A cysteine, the only one in the target, lies on a strand with helices nearby. That surface of a Regulator of ribonuclease activity B domain-containing protein from Alphaproteobacteria is the site for a nanobody binder.

Target: MFGLFKKKSASPKNDGVRKALAAHGDDGTLVRHVIHFAYPLDDRDPGDKDAARAIVNDEIEVTYTETDDSPGIVFEHYREVASGGFDDLTNRLEDRLATIGWDYDGWECAVATGVQE

Starting nanobody: QVQLVESGGGPVEAGGSLRLSCAASGRIFRNAAFAWFRQAPGKEREFLSVLRWGSSEQSIADSVKGRFTMSRDPAKITVYLQMNGLKPEDTAVYYCAAAFGLRMPYLTDSSFYFDWGQGTQVTVSS

Predicted structure:
Amino acid sequence: MFGLFKKKSASPKNDGVRKALAAHGDDGTLVRHVIHFAYPLDDRDPGDKDAARAIVNDEIEVTYTETDDSPGIVFEHYREVASGGFDDLTNRLEDRLATIGWDYDGWECAVATGVQE
Amino acid sequence: QVQLVESGGGPVEAGGSLRLSCAASGRIFRNAAFAWFRQAPGKEREFLSVLRWGSSEQSIADSVKGRFTMSRDPAKITVYLQMNGLKPEDTAVYYCAAAFGLRMPYLTDSSFYFDWGQGTQVTVSS
Repeated sequence: MFGLFKKKSASPKNDGVRKALAAHGDDGTLVRHVIHFAYPLDDRDPGDKDAARAIVNDEIEVTYTETDDSPGIVFEHYREVASGGFDDLTNRLEDRLATIGWDYDGWECAVATGVQE
Repeated sequence: QVQLVESGGGPVEAGGSLRLSCAASGRIFRNAAFAWFRQAPGKEREFLSVLRWGSSEQSIADSVKGRFTMSRDPAKITVYLQMNGLKPEDTAVYYCAAAFGLRMPYLTDSSFYFDWGQGTQVTVSS
């Protein structure tokens, strides 16, 4: 009976997003625009954006969105969101950002399907 | 996963006001979206308003713009729907919903939401 029902996900937030995509015919396998968000764990301490960006840059190649009105960083790229590699990336970002007092807030993306003609 | 509980519904006279509350529990990400929908008997669920928890990003349906206002209280982990100038056609069950990982245009479509409250009845008498 081990794993009889849905296993606890290594990334419950990512599974939630994929469930919403799947309801609209998007299995997450097509490349799409993805935006990520990270913030200092405590808003009262704005943290070191350069240190946070260094962690992100070590993991992936991204473009940064201007965030001069926010203590956090916003970074974006194009990829699929269905793979174990994607979950590994978001888990590593969460773990590594936590070492400098940052919280990885998650991501958002465009809907992408192969059936739109 | 977010658990949501609506309250504040009830009977009200036309022209009156109500404030609905939606208390959330669980981990609340800044990029989470919270929305109000309503459903009258025999009708499809109608989008009313959505806000992003950690930003000023909001949208409101044209049909209620100027009468309904959505807001939040981070200390209580609660979102509100202030409803003014209520009309008999506003009679419906009002639902709170939450979604993650989608952009604002998608967030007006109820089929993108999987975390729902149980609803609160609003009945506007003439």

Structures and binding outcomes here are all computed by a predictive model, not measured. Numbering is sequential along each chain, with no antibody scheme. Changes are always in the binder, and the residues they touch are the target's.

## Mutant 1

Binder Arg103, in CDR3, contacts His33, Cys109 and Ala110 and salt-bridges Glu108; Phe114, also in CDR3, rests on Lys19, Ala20 and Ala23. How does p.Arg103Gln with p.Phe114Gln compare with the starting design?

Predicted affinity matches it closely. Gln103 lies against target residues 108–110 and Gln114 against Gly16, so the lost salt bridge and aromatic packing seem dispensable here.

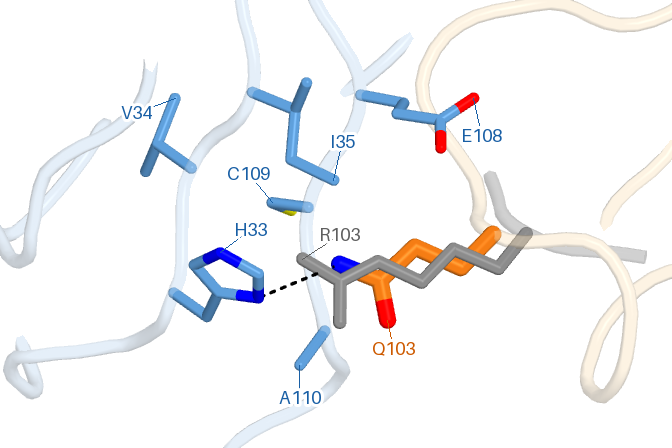
p.Arg103Gln near target His33 and Glu108, with the old side chain gray, the new orange and the target blue. Throughout, dashed lines are the polar contacts of just the one model drawn; the text counts only contacts that most of the models share.

## Mutant 2

Binder Phe29, in CDR1, leans on Lys13 and Asp105; Gly101, in CDR3, hydrogen-bonds backbone to backbone with Cys109. Is p.Phe29Ala with p.Gly101Arg enhancing, neutral or detrimental?

Strongly detrimental, by prediction, with no reliable placement. Alanine may surrender packing, or arginine may crowd the backbone pairing.

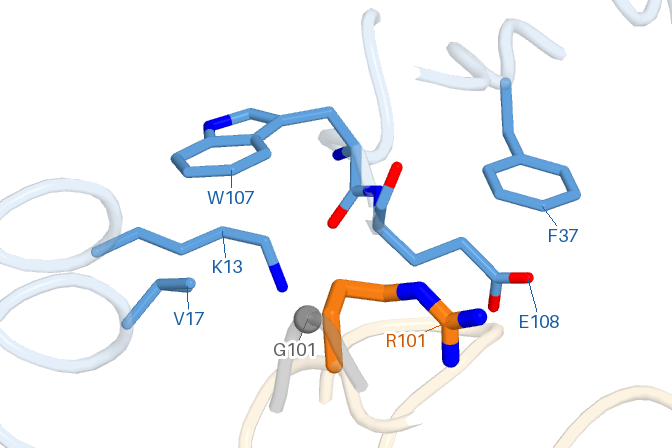
p.Gly101Arg overlaid on the earlier pose, near target Val17 and Trp107.

## Mutant 3

In CDR1, Arg30 touches Tyr39 and Asp105 and salt-bridges Asp43; Asn31 contacts Lys13, Phe37, Asp105 and Trp107. Could p.Arg30Tyr with p.Asn31Glu cost some grip?

No, the modelled grip stays about the same. Tyr30 rests on Tyr39, and Glu31 hydrogen-bonds to it. Both keep backbone bonds to Asp105, which may matter more than the lost salt bridge.

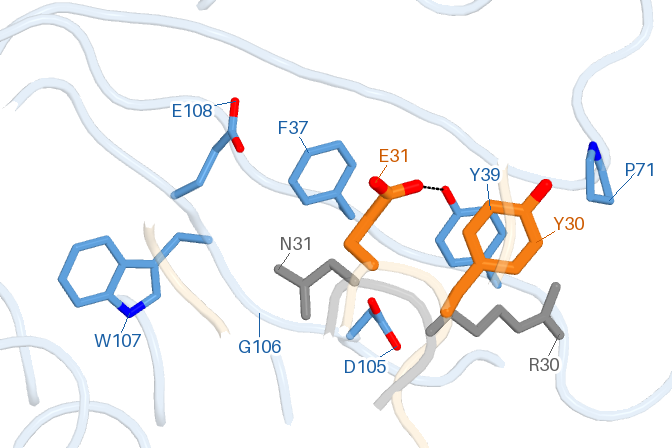
p.Arg30Tyr and p.Asn31Glu near target Phe37, Tyr39 and Asp105.

## Mutant 4

In CDR3, Leu102 grazes a patch including Ala20 and Leu21, while Phe112 sits against His24 and Val111. Does p.Leu102Arg with p.Phe112Leu help or harm?

It harms predicted binding greatly, leaving the pose uncertain. Charge probably suits that nonpolar patch poorly, though losing the ring at 112 could contribute.

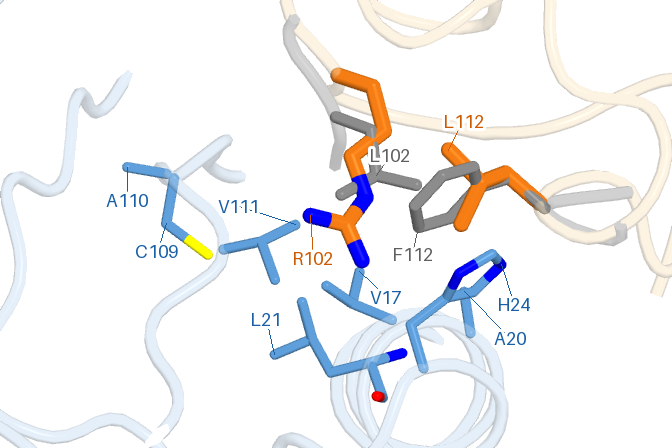
p.Leu102Arg and p.Phe112Leu overlaid on the earlier pose, near target Leu21, His24 and Val111.

## Mutant 5

Binder Arg52, in CDR2, salt-bridges Glu108; Phe114 covers Lys19, Ala20 and Ala23. Is p.Arg52Ile with p.Phe114Tyr worse than the best design so far?

Yes, it is predicted to be worse, and its pose is doubtful. Isoleucine cannot pair with an acid, a plausible cause, but the tyrosine's part is unknown.

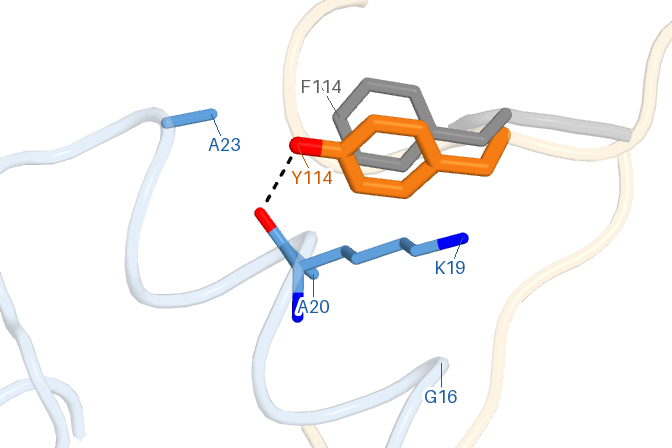
p.Phe114Tyr near target Lys19, Ala20 and Ala23.

## Mutant 6

Binder Phe29 lies against Lys13 and Asp105, and Leu102 only brushes its patch. How does p.Phe29Arg with p.Leu102Phe compare with the best design so far?

It comes out ahead in predicted affinity, and both changes carry forward. Phe102 settles onto Val17, Ala20 and Leu21, probably filling space that leucine left. Arg29 keeps both old partners, although its charge sits near the similarly charged Lys13.

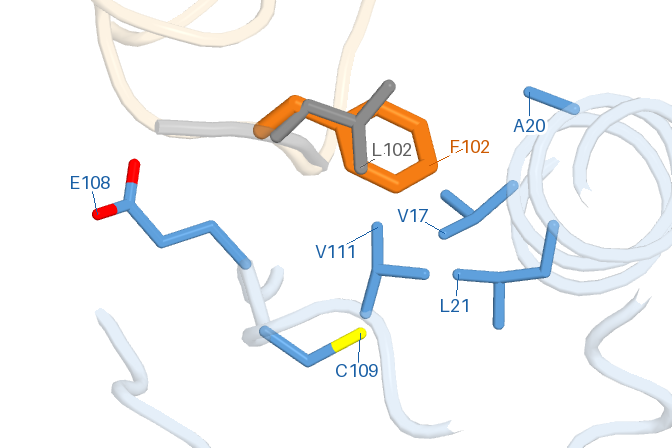
p.Leu102Phe near target Val17, Ala20 and Leu21.

## Mutant 7

Binder Arg103 now scarcely reaches Glu108, and Phe114 touches Lys19 and Ala20. How would you classify p.Arg103Gly with p.Phe114Gln?

Enhancing, the model predicts, so both are kept. Gly103 remains marginal and Gln114 meets Gly16. These contacts do not explain the gain.

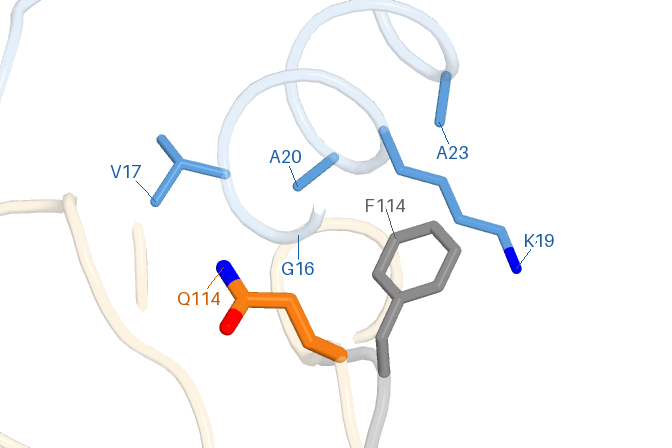
p.Phe114Gln near target Gly16, Lys19 and Ala20.

## Mutant 8

Binder Arg29 contacts Lys13 and Asp105; Phe102 nestles against Val17, Ala20 and Leu21. Could p.Arg29Thr with p.Phe102Trp loosen the hold?

Yes, the predicted hold loosens drastically, with no trustworthy pose. Tryptophan may be too bulky, or threonine too short.

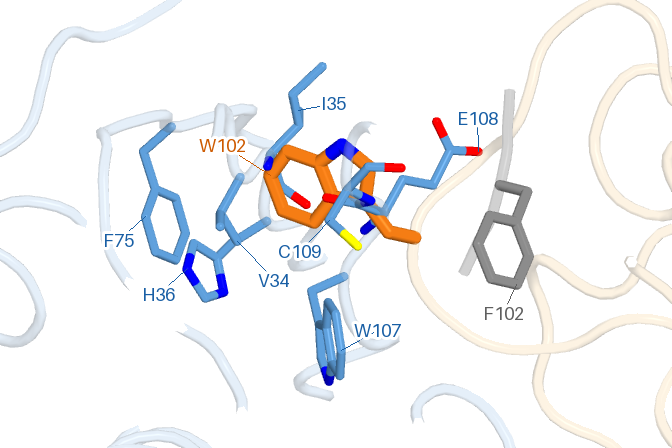
p.Phe102Trp overlaid on the earlier pose, near target Ile35, His36 and Trp107.

## Mutant 9

Binder Phe102 occupies its helical patch; Tyr106, in CDR3, rests on Ala110 and Val111 and hydrogen-bonds to the latter's backbone. Does p.Phe102Arg with p.Tyr106Met help or harm?

It harms computed binding severely, and placement is unreliable. Arginine again brings charge to a greasy surface, and methionine lacks tyrosine's hydroxyl; either could be responsible.

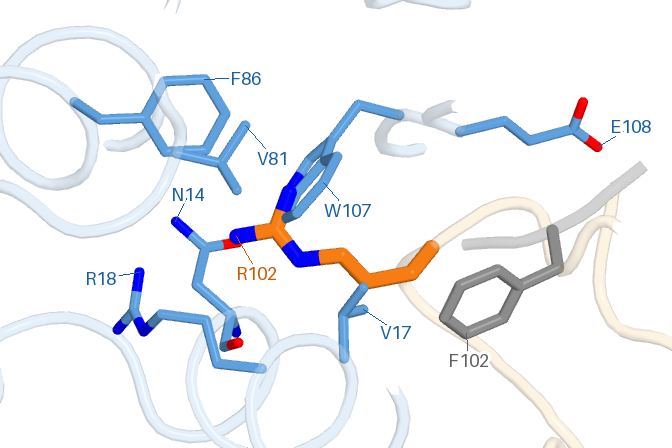
p.Phe102Arg overlaid on the earlier pose, near target Val17, Arg18 and Trp107.

## Mutant 10

Binder Arg29 lies along Lys13 and Asp105, while Arg52 pairs with Glu108. Is p.Arg29Ser with p.Arg52Tyr a worse binder?

Yes, worse in prediction. Ser29 hydrogen-bonds to Asp105 but leaves Lys13, Tyr52 finds no stable partner, and binder Arg27 loses its salt bridge to Glu94. Weaker pairing with the target's acids is a likely cause.

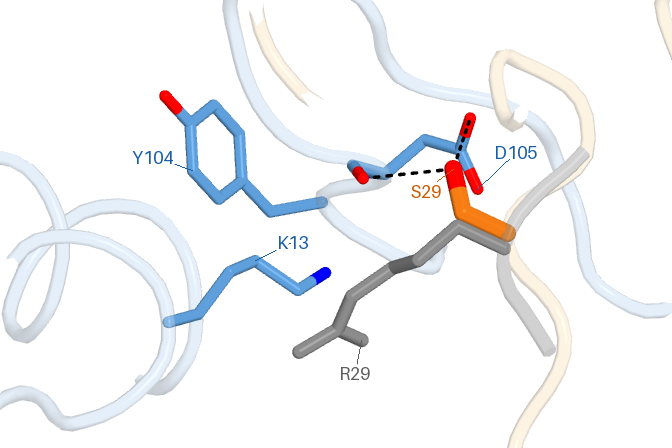
p.Arg29Ser near target Lys13 and Asp105.

## Mutant 11

Binder Phe102 covers Val17, Ala20 and Leu21; Asp109, in CDR3, just skims His24. How does p.Phe102Tyr with p.Asp109Gln measure up?

Its predicted affinity falls far short, without a dependable pose. Since the binder's Asp109 contributes little contact, suspicion falls on burying tyrosine's hydroxyl against nonpolar residues.

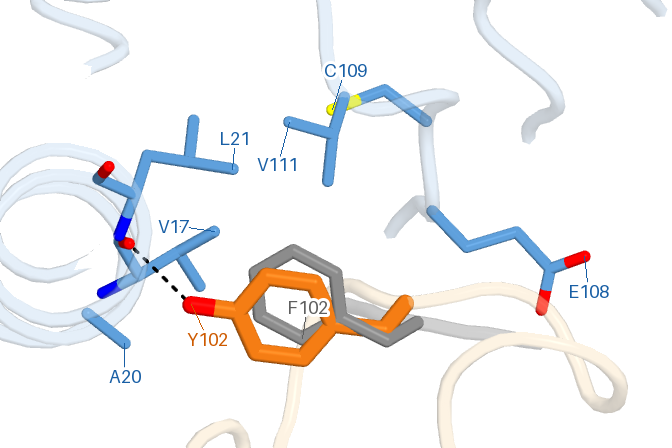
p.Phe102Tyr near target Val17, Ala20 and Leu21.

## Mutant 12

Binder Phe102 presses on the helix, and Tyr106 holds Ala110 and Val111. Is p.Phe102Leu with p.Tyr106Phe enhancing, neutral or detrimental?

Very detrimental, as modelled, and the pose is unresolved. Leucine served in the starting design, but giving up ring packing together with tyrosine's hydrogen bond may be too much.

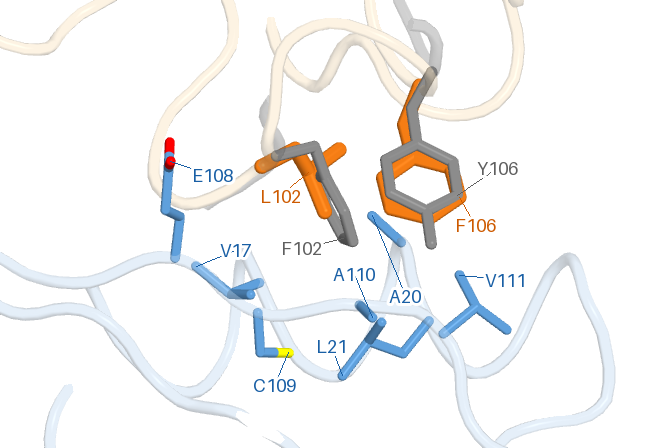
p.Phe102Leu and p.Tyr106Phe near target Leu21, Ala110 and Val111.

## Mutant 13

Binder Arg29, Arg30 and Asn31 all engage Asp105 and between them reach Lys13, Phe37, Tyr39, Pro40 and Asp43; Gln114 touches Gly16. Could p.Arg29Ile, p.Arg30Trp, p.Asn31Asp and p.Gln114Phe together cost grip?

Yes, the expected loss is large, with no credible placement. CDR1 trades two positive charges for a negative one beside target acids, a possible cause, though no change is isolated.

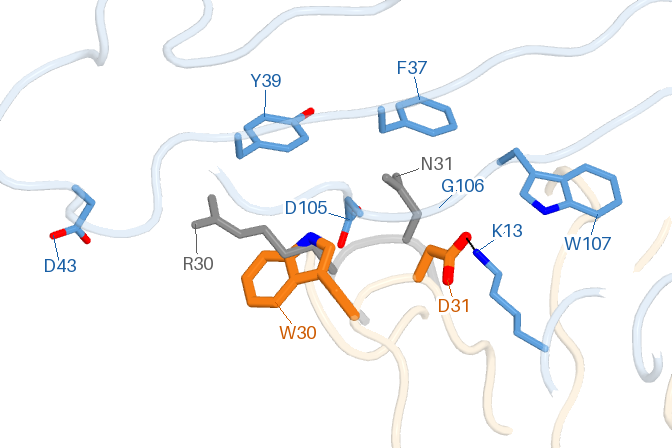
p.Arg30Trp and p.Asn31Asp near target Tyr39, Asp43 and Asp105.

## Mutant 14

Binder Ala32, in CDR1, has no lasting contact; in CDR3, Phe100, Gly103 and Asp109 merely graze Val17, Glu108 and His24, respectively. Do p.Ala32Glu, p.Phe100Ala, p.Gly103Arg and p.Asp109Thr help or harm?

They help predicted binding, and all four carry forward. Glu32 salt-bridges Lys13 and the restored Arg103 salt-bridges Glu108, while Ala100 and Thr109 stay peripheral. Charge pairing probably contributes, but credit cannot be divided.

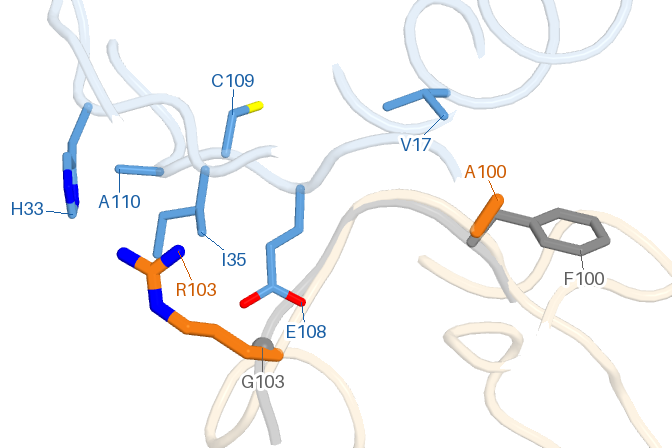
p.Phe100Ala and p.Gly103Arg near target Val17 and Glu108.

## Mutant 15

Binder Gly101 pairs with the backbone of Cys109, and Arg103 with the side chain of Glu108. Is p.Gly101Leu with p.Arg103Lys worse than the best design so far?

Yes, far worse by prediction. Lys103 keeps the salt bridge, while Leu101 touches Val17, Trp107 and Glu108 but loses the backbone bond. A side chain at 101 probably prevents the close approach that glycine allows.

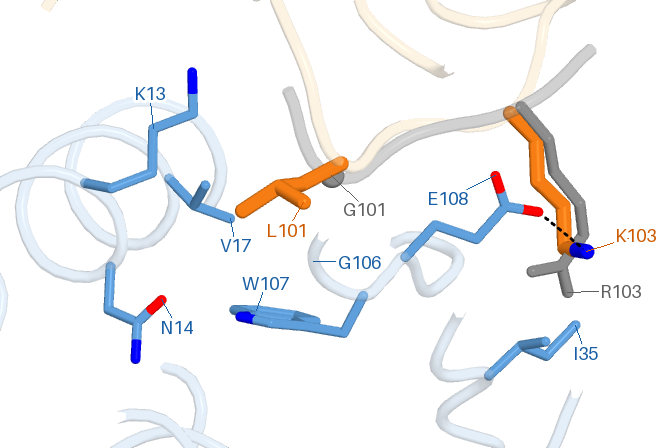
p.Gly101Leu and p.Arg103Lys near target Val17, Trp107 and Glu108.

## What the target wants

Mutant 14 is the overall best, with a confidently modelled interface and far better predicted binding than the start. It carries p.Phe29Arg, p.Ala32Glu, p.Phe100Ala, p.Leu102Phe, p.Asp109Thr and p.Phe114Gln.

Final nanobody: QVQLVESGGGPVEAGGSLRLSCAASGRIRRNEAFAWFRQAPGKEREFLSVLRWGSSEQSIADSVKGRFTMSRDPAKITVYLQMNGLKPEDTAVYYCAAAAGFRMPYLTTSSFYQDWGQGTQVTVSS

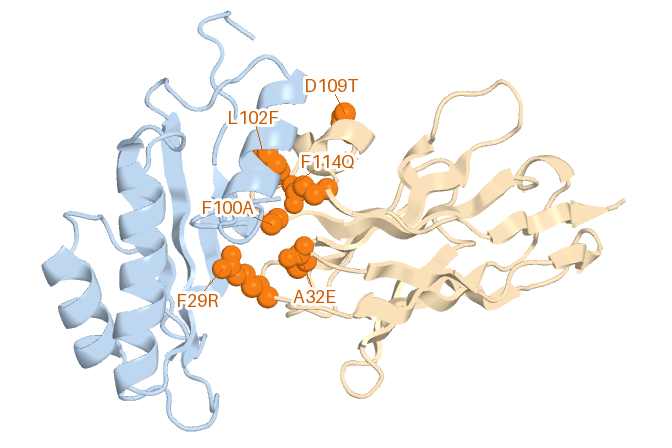
The final complex, with the target pale blue, the binder pale orange and changed side chains as orange spheres.

Every mutant combines changes, so single-position preferences are inferences. In CDR3, the predictions favor Gly101 against the backbone of target Cys109, Phe102 on the nonpolar helix face, and Tyr106 and Phe112 around target Val111.

They also favor complementary charges: binder Arg27 facing Glu94 and Asp103, Arg52 and Arg103 facing Glu108, and Glu32 facing Lys13. Position 29 appears to suit a long arginine reaching Lys13 and Asp105. Binder positions 30 and 31 tolerate some variation with their backbone bonds to Asp105 intact, 103 is flexible, and 114 needs no ring.

The predictions argue against a bulky residue at 101, a charged, polar or oversized one at 102, a short one at 29, and removing the charge at 52 or the hydroxyl at 106.